Client: The target is an MmcQ/YjbR family DNA-binding protein from a Verrucomicrobiota bacterium: MTTEALVEALRMRRPFKVTTADGRTFEVPHPEFAALTRSGRLLYVMLENDRTEALDVLLITGLEQEAPLPL

The starting antibody Fv is: VH: QVQLLESGGGLVQPGGSLRLSCAASGFTFSKYGMSWVRQAPGKGLEWVSGIKENGDKAYYADSVKGRFTISRDNSKNTLYLQMNSLRAEDTAVYYCARKYTTFWFSSGLGYWGQGTLVTVSS VL: QSVLTQPPSASGTPGQRVTISCSGSSSDPRGYYVSWYQQLPGTAPKLLIYKNEDRPSGVPDRFSGSKSGTSASLAISGLQSEDEADYYCSASDYFNRVSVFGGGTKLTVL

Predicted complex (target, then binder):
Amino acid sequence: MTTEALVEALRMRRPFKVTTADGRTFEVPHPEFAALTRSGRLLYVMLENDRTEALDVLLITGLEQEAPLPL
Amino acid sequence: QVQLLESGGGLVQPGGSLRLSCAASGFTFSKYGMSWVRQAPGKGLEWVSGIKENGDKAYYADSVKGRFTISRDNSKNTLYLQMNSLRAEDTAVYYCARKYTTFWFSSGLGYWGQGTLVTVSS
Amino acid sequence: QSVLTQPPSASGTPGQRVTISCSGSSSDPRGYYVSWYQQLPGTAPKLLIYKNEDRPSGVPDRFSGSKSGTSASLAISGLQSEDEADYYCSASDYFNRVSVFGGGTKLTVL
């Protein structure tokens, strides 16, 4: 996955989810629940119970974002 | 058209076990999260359990944690609920339900089966 | 350990607007999502609202949802006799990862 794609997903302020190469999925409902490192190599995702997980951006194989609803 | 068909309900004694199945058709099963929701006779809805589209995470209501196990077989388009150590308060109609969108947390339960009755009685 | 509180009943007359409240709690409302369901007697529930205010395809726009913090509301405008049903809110919280239903509201159309 490119860093630019993740930056754009975070800017859109709509839910998105990423899939890692091991098949796990991580849903990010709000951009404040995830962060890219300055280098763009890691995506931190908030989880339950104040846990976080650092995802290697090179191992992110999929990105899906909700489309806006029609007016 | 989305179809969900529950099966495996019936009469069982307290302490017994039962396995519910939900056959899914009319959509790509592996793209959607699934849940079990129950409703005791004359009572409201109670969310029982849910499982993400690829089966990597499962969630349970406190009332069933440790006794019930949700699973899915994406090759067979089937959702399961293994119910152990059944109690009288588990008596309910059990609904299989699919998330409306491919998102777990931001989506509601958009499609429901007709339900299968589980009766736990001596 | 979320609890959702709904009034046990509500009523209105045809053509009026009625609202049903749903009160819950969350450590962070930004990850808190409410959905609403209609249940007619003898039938499975039907999704009316998800993601706090979004309508699935086929749900008329006289049904609307809103949320402020962890307080949510379903509004039904242009009330019809066919709207007489039980209504449930449900909430998901990203940080506790479980769902919960409210106790339900029986809506009577007078």

Where do they meet?

Consultant: Structures and binding outcomes here are all computed predictions, not measurements. Numbering is sequential along each chain; antibody residues carry VH or VL, and the rest are the target's.

The VH CDR3 backbone hydrogen-bonds to the target's strands at K17 and E27, while VH CDR2 lies along G23 and T25. VL covers P29, F33 and M46 and forms salt bridges with E32, E48 and E66.

Client: Trial 1 is VH T102->K + VH F103->Y. What happens?

Consultant: VH T102 hydrogen-bonds to K17 and E64, and VH F103 nestles among P15, F16, K17, E27 and E64 through E66. The pair scores below the start, with no reliable placement. Both side chains grow, so crowding is possible.

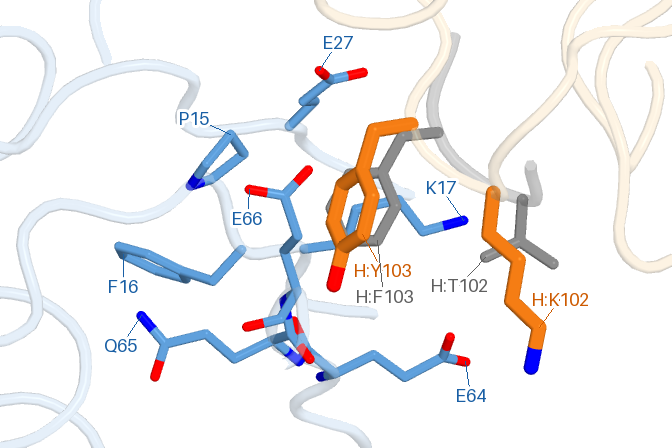
VH T102->K + VH F103->Y near F16, K17 and E64, with old side chains gray, new ones orange and target residues blue. Dashes in these pictures mark polar contacts in a single prediction; the text goes by what most predictions agree on, which may be fewer bonds.

Client: And VH F103->Y + VH F105->W?

Consultant: VH F103 fills that niche, while VH F105 rests on E27 and bonds to it through the backbone. This underperforms in silico, and its pose is uncertain. The niche may not accommodate tyrosine's hydroxyl, though neither trial isolates it.

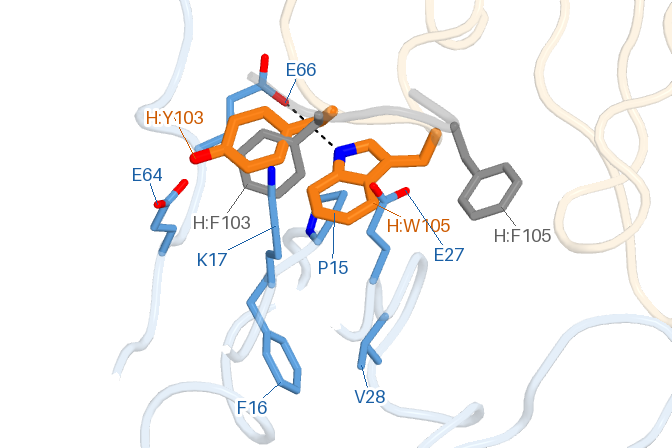
VH F103->Y + VH F105->W near P15, K17 and E27.

Client: What about VH F105->K + VL R30->F + VL Y33->I?

Consultant: VH F105 contacts E27; VL R30 lies against H30 and F33 and pairs with E32; VL Y33 covers P29 and bonds to its backbone. The combination is predicted to weaken binding. No dependable pose emerges, but phenylalanine cannot replace a salt bridge, which may contribute.

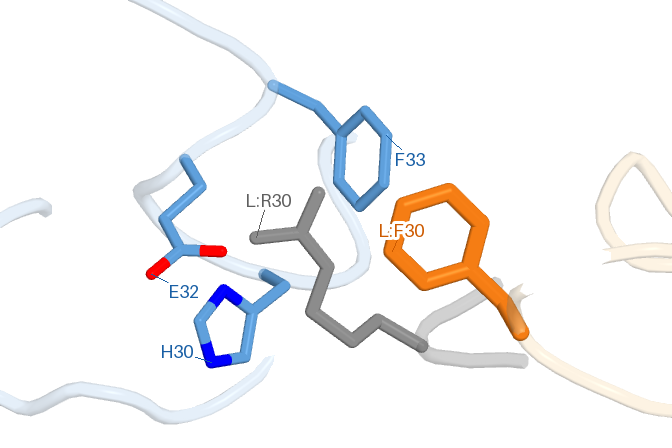
VL R30->F beside target H30, E32 and F33.

Client: Trial 4 is VH S106->T + VL Y33->F.

Consultant: VH S106 hydrogen-bonds to E27 and E66, and VL Y33 to P29. The pair outperforms the start in silico and becomes the best design so far. Threonine loses the E27 bond, keeps E66 and reaches P15; phenylalanine stays on P29 without a hydrogen bond. Nonpolar contact with these prolines plausibly outweighs the lost bonds.

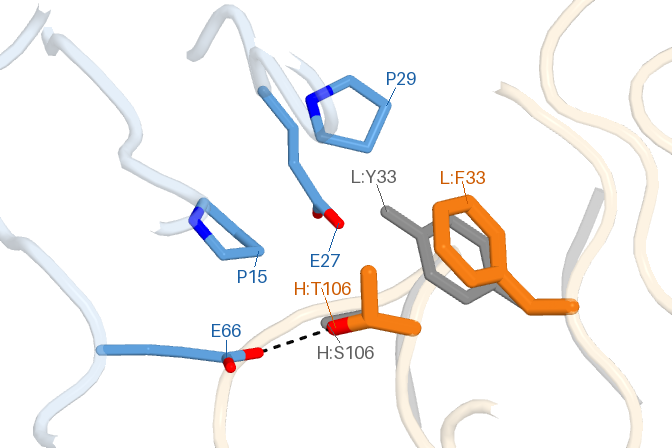
VH S106->T + VL Y33->F with P15, P29 and E66.

Client: How does VH N54->L + VL D54->Y fare?

Consultant: VH N54 bonds to the G23 backbone, and VL D54 touches L69. The pair is predicted to be neutral and is not kept. Leucine settles on T25, tyrosine on L69, and VH D56 meets R24, perhaps just offsetting the lost bond.

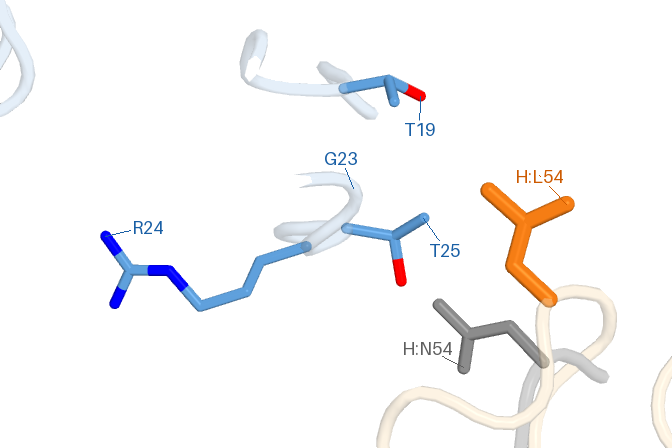
VH N54->L near G23, R24 and T25.

Client: And VH N54->L + VH F105->W + VL S92->N?

Consultant: VH N54 bonds to G23, VH F105 lies on E27, and VL S92 has no lasting contact. The calculation favors this trio, making it the best design so far. Leucine meets T25, tryptophan keeps the E27 contacts, and VH T106 gains a backbone bond to E27, though VL sheds some packing. The larger ring may steady the loop, but no change earns separate credit.

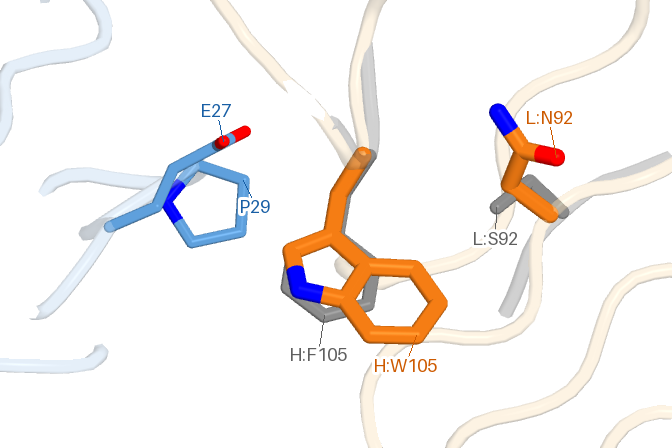
VH F105->W + VL S92->N, shown with E27 and P29.

Client: Trial 7 is VL R30->I + VL F95->L.

Consultant: VL R30 pairs with E32, and VL F95 covers target F33 and M46. This scores far below the best design so far. Isoleucine keeps H30 and F33 but lacks the salt bridge, leucine only grazes E48, and VH CDR2 loses contacts. Both charge and aromatic coverage may matter here.

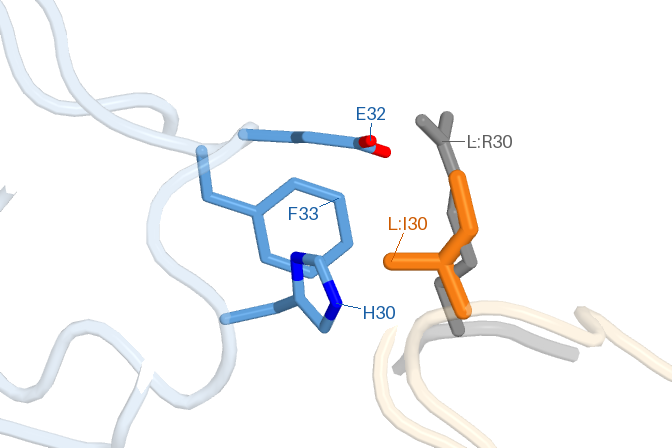
VL R30->I beside target H30, E32 and F33.

Client: What of VH W105->S + VL F33->Y?

Consultant: The old rings rest on E27 and P29, respectively. The pair is predicted to be strongly deleterious. Serine hydrogen-bonds to E27 without covering it, tyrosine merely brushes P29, and VH T106 loses its backbone bond. An added polar bond seems a poor exchange for ring packing.

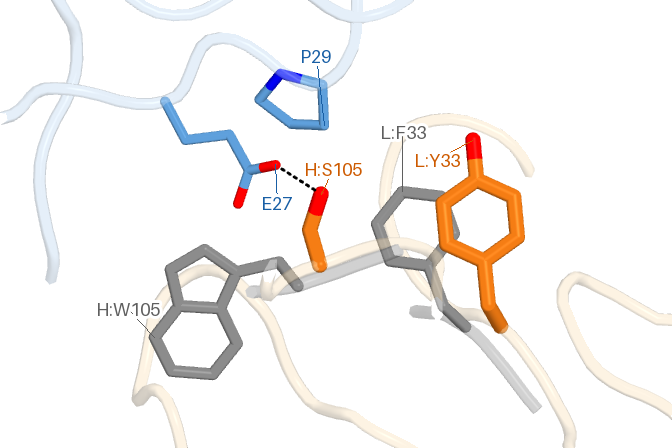
VH W105->S + VL F33->Y with E27 and P29.

Client: Next is VH D56->S + VH F103->S.

Consultant: VH D56 touches R24 and hydrogen-bonds to T25; VH F103 occupies the niche beside F16. The calculation strongly disfavors this and yields no trustworthy pose. Serines are probably too short to preserve those contacts.

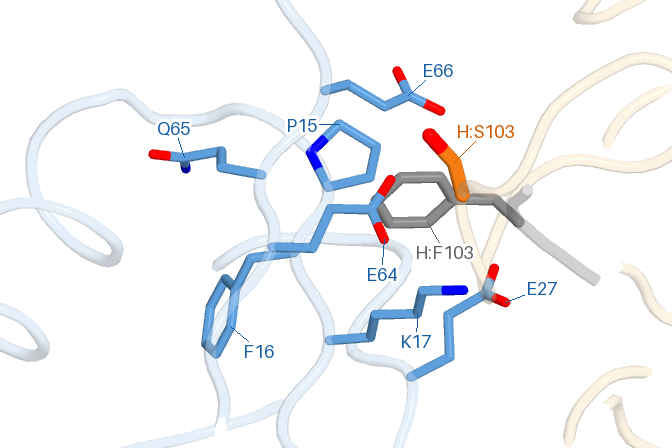
VH F103->S laid onto the earlier design's pose, near F16, K17 and E66.

Client: And VH E53->S + VH T106->K + VL Y94->F?

Consultant: VH E53 pairs with K17, VH T106 contacts P15, P29, E27 and E66, and VL Y94 touches P29 and F33 while bonding to the M46 backbone. The variant greatly underperforms in silico. Its placement is unresolved, though removing a charge partner and hydrogen-bonding hydroxyls could explain the drop.

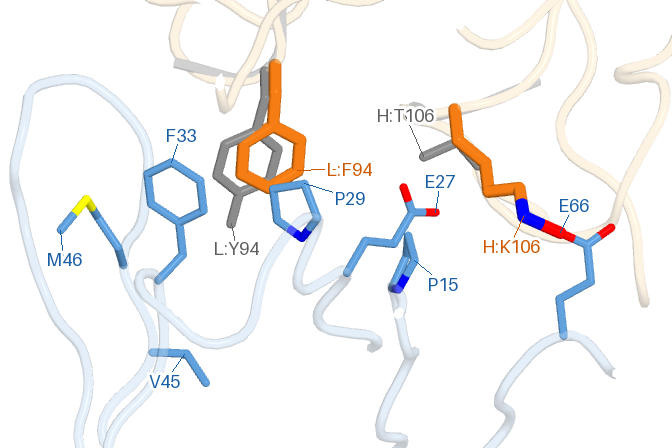
VL Y94->F + VH T106->K near P29, M46 and E66.

Client: Trial 11 is VH F103->L + VL G31->S + VL F33->E.

Consultant: VH F103 fills its niche, VL G31 skims target F33, and VL F33 covers P29. Binding is predicted to weaken sharply, with no reliable pose. A carboxylate facing proline and a less completely filled niche are both plausible costs.

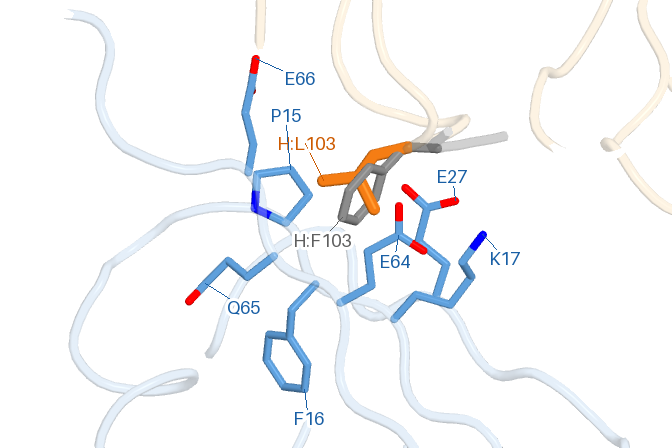
VH F103->L among P15, F16, K17 and E66.

Client: What about VH D56->I + VL R97->V?

Consultant: VH D56 holds R24 and T25, and VL R97 lies against E48. This scores below the best design so far. Valine touches E48 and N49, and other contacts form at E48, but isoleucine disengages and VH K52 and VH L54 lose T25 contacts. Aspartate may help position that whole loop.

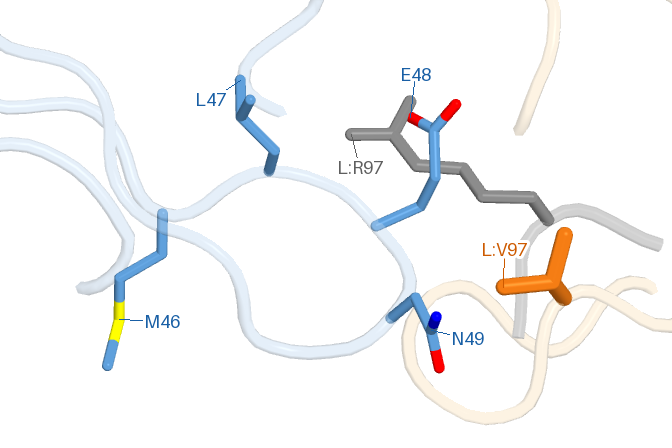
VL R97->V near E48 and N49.

Client: And VH Y100->L + VL D54->Y?

Consultant: Neither old residue consistently touches the target at this stage. The pair is predicted to be beneficial and becomes the best design so far. Tyrosine lies on L69, VH W105 reaches P29, and VL CDR1 regains packing on E32 and F33. Leucine makes no stable contact but may act through loop shape. Since the same tyrosine appears in a neutral pair in trial 5, it cannot take sole credit.

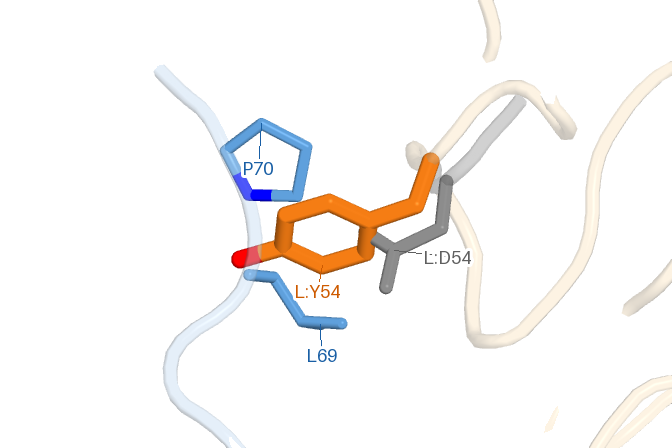
VL D54->Y beside L69 and P70.

Client: Trial 14 is VH K31->W + VH T106->S.

Consultant: VH K31 grazes K17; VH T106 touches P15 and P29 and bonds to E27 and E66. This is heavily disfavored by the calculation. Tryptophan finds no steady partner, and serine retains only E66. That suggests threonine's methyl group matters, consistent with trial 4, though neither trial isolates it.

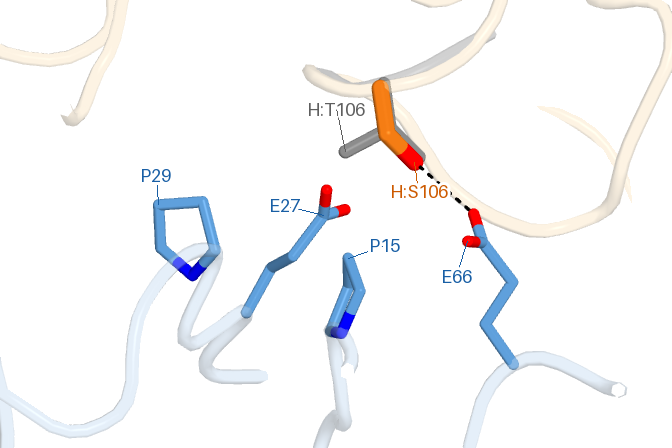
VH T106->S with P15, E27, P29 and E66.

Client: How about VH K52->I + VH W105->H + VL R30->W?

Consultant: VH K52 hydrogen-bonds to T25, VH W105 covers E27 and P29, and VL R30 pairs with E32. The trio scores far below the best design so far. Histidine preserves the contacts at its position, but isoleucine hardly reaches T25, its neighbors loosen, and tryptophan touches E32 without a salt bridge. The lost polar anchors are the likelier cause.

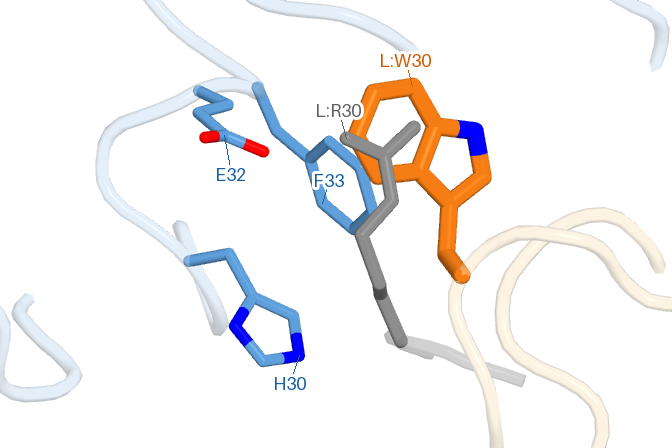
VL R30->W beside target H30, E32 and F33.

Client: And VH L54->S + VH F103->I?

Consultant: VH L54 rests on T25, and VH F103 spans its niche. A large weakening of binding is predicted. Serine loses T25, while isoleucine reaches only F16, K17 and E66. VH E53 also sits near the like-charged E27. A branched side chain apparently cannot match the flat ring's reach.

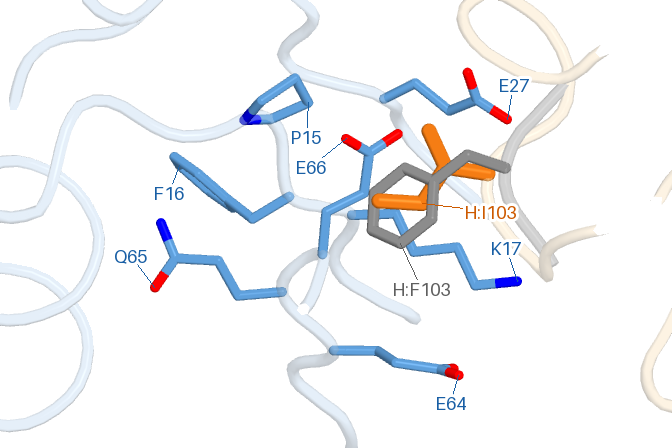
VH F103->I among F16, K17, E27 and E66.

Client: Trial 17 is VH T102->S + VL Y54->H + VL Y94->K.

Consultant: VH T102 bonds to K17 and E64, VL Y54 covers L69, and VL Y94 contacts P29, F33 and M46. This underperforms by a wide margin in silico. Without a credible pose the cause is uncertain, but lysine may suit that nonpolar patch poorly.

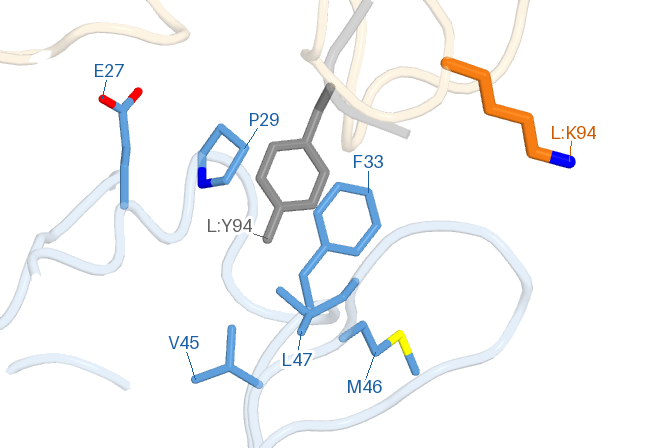
VL Y94->K laid onto the earlier design's pose, near target P29, F33 and M46.

Client: Which design is best overall?

Consultant: The one from trial 13: VH: QVQLLESGGGLVQPGGSLRLSCAASGFTFSKYGMSWVRQAPGKGLEWVSGIKELGDKAYYADSVKGRFTISRDNSKNTLYLQMNSLRAEDTAVYYCARKLTTFWWTSGLGYWGQGTLVTVSS VL: QSVLTQPPSASGTPGQRVTISCSGSSSDPRGYFVSWYQQLPGTAPKLLIYKNEYRPSGVPDRFSGSKSGTSASLAISGLQSEDEADYYCSANDYFNRVSVFGGGTKLTVL

It carries VH N54->L + VH Y100->L + VH F105->W + VH S106->T + VL Y33->F + VL D54->Y + VL S92->N. It scores far above the start, with a confidently predicted interface.

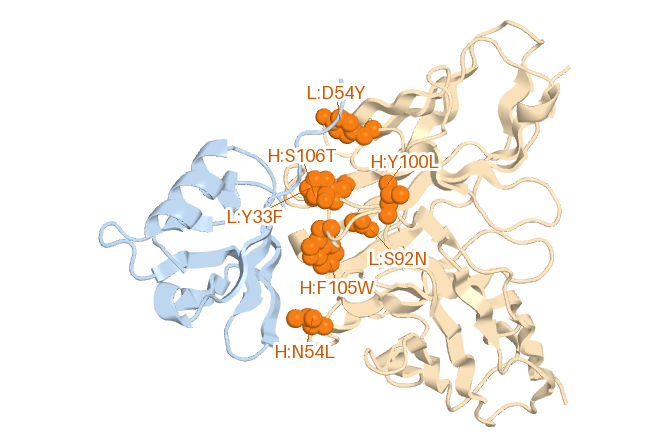
The final complex, with the target pale blue, the binder pale orange and side chains differing from the start as orange spheres.

Client: What does this target want from a binder?

Consultant: The predictions favor a VH CDR3 whose backbone bonds to K17 and E27, with phenylalanine at VH 103, a large aromatic at VH 105 and threonine at VH 106. They also favor rings over the nonpolar surface around target P29, F33 and M46, supplied by VL F33, VL Y94 and VL F95. Around these sit polar anchors: VH K52 and VH D56 on T25, VH E53 opposite K17, and VL R30 opposite E32.

Because the changes come in groups, each preference is an inference. Still, the calculations argue against replacing VH F103, shrinking the contacting rings, placing charges against the prolines, or trading the polar anchors for hydrophobic bulk.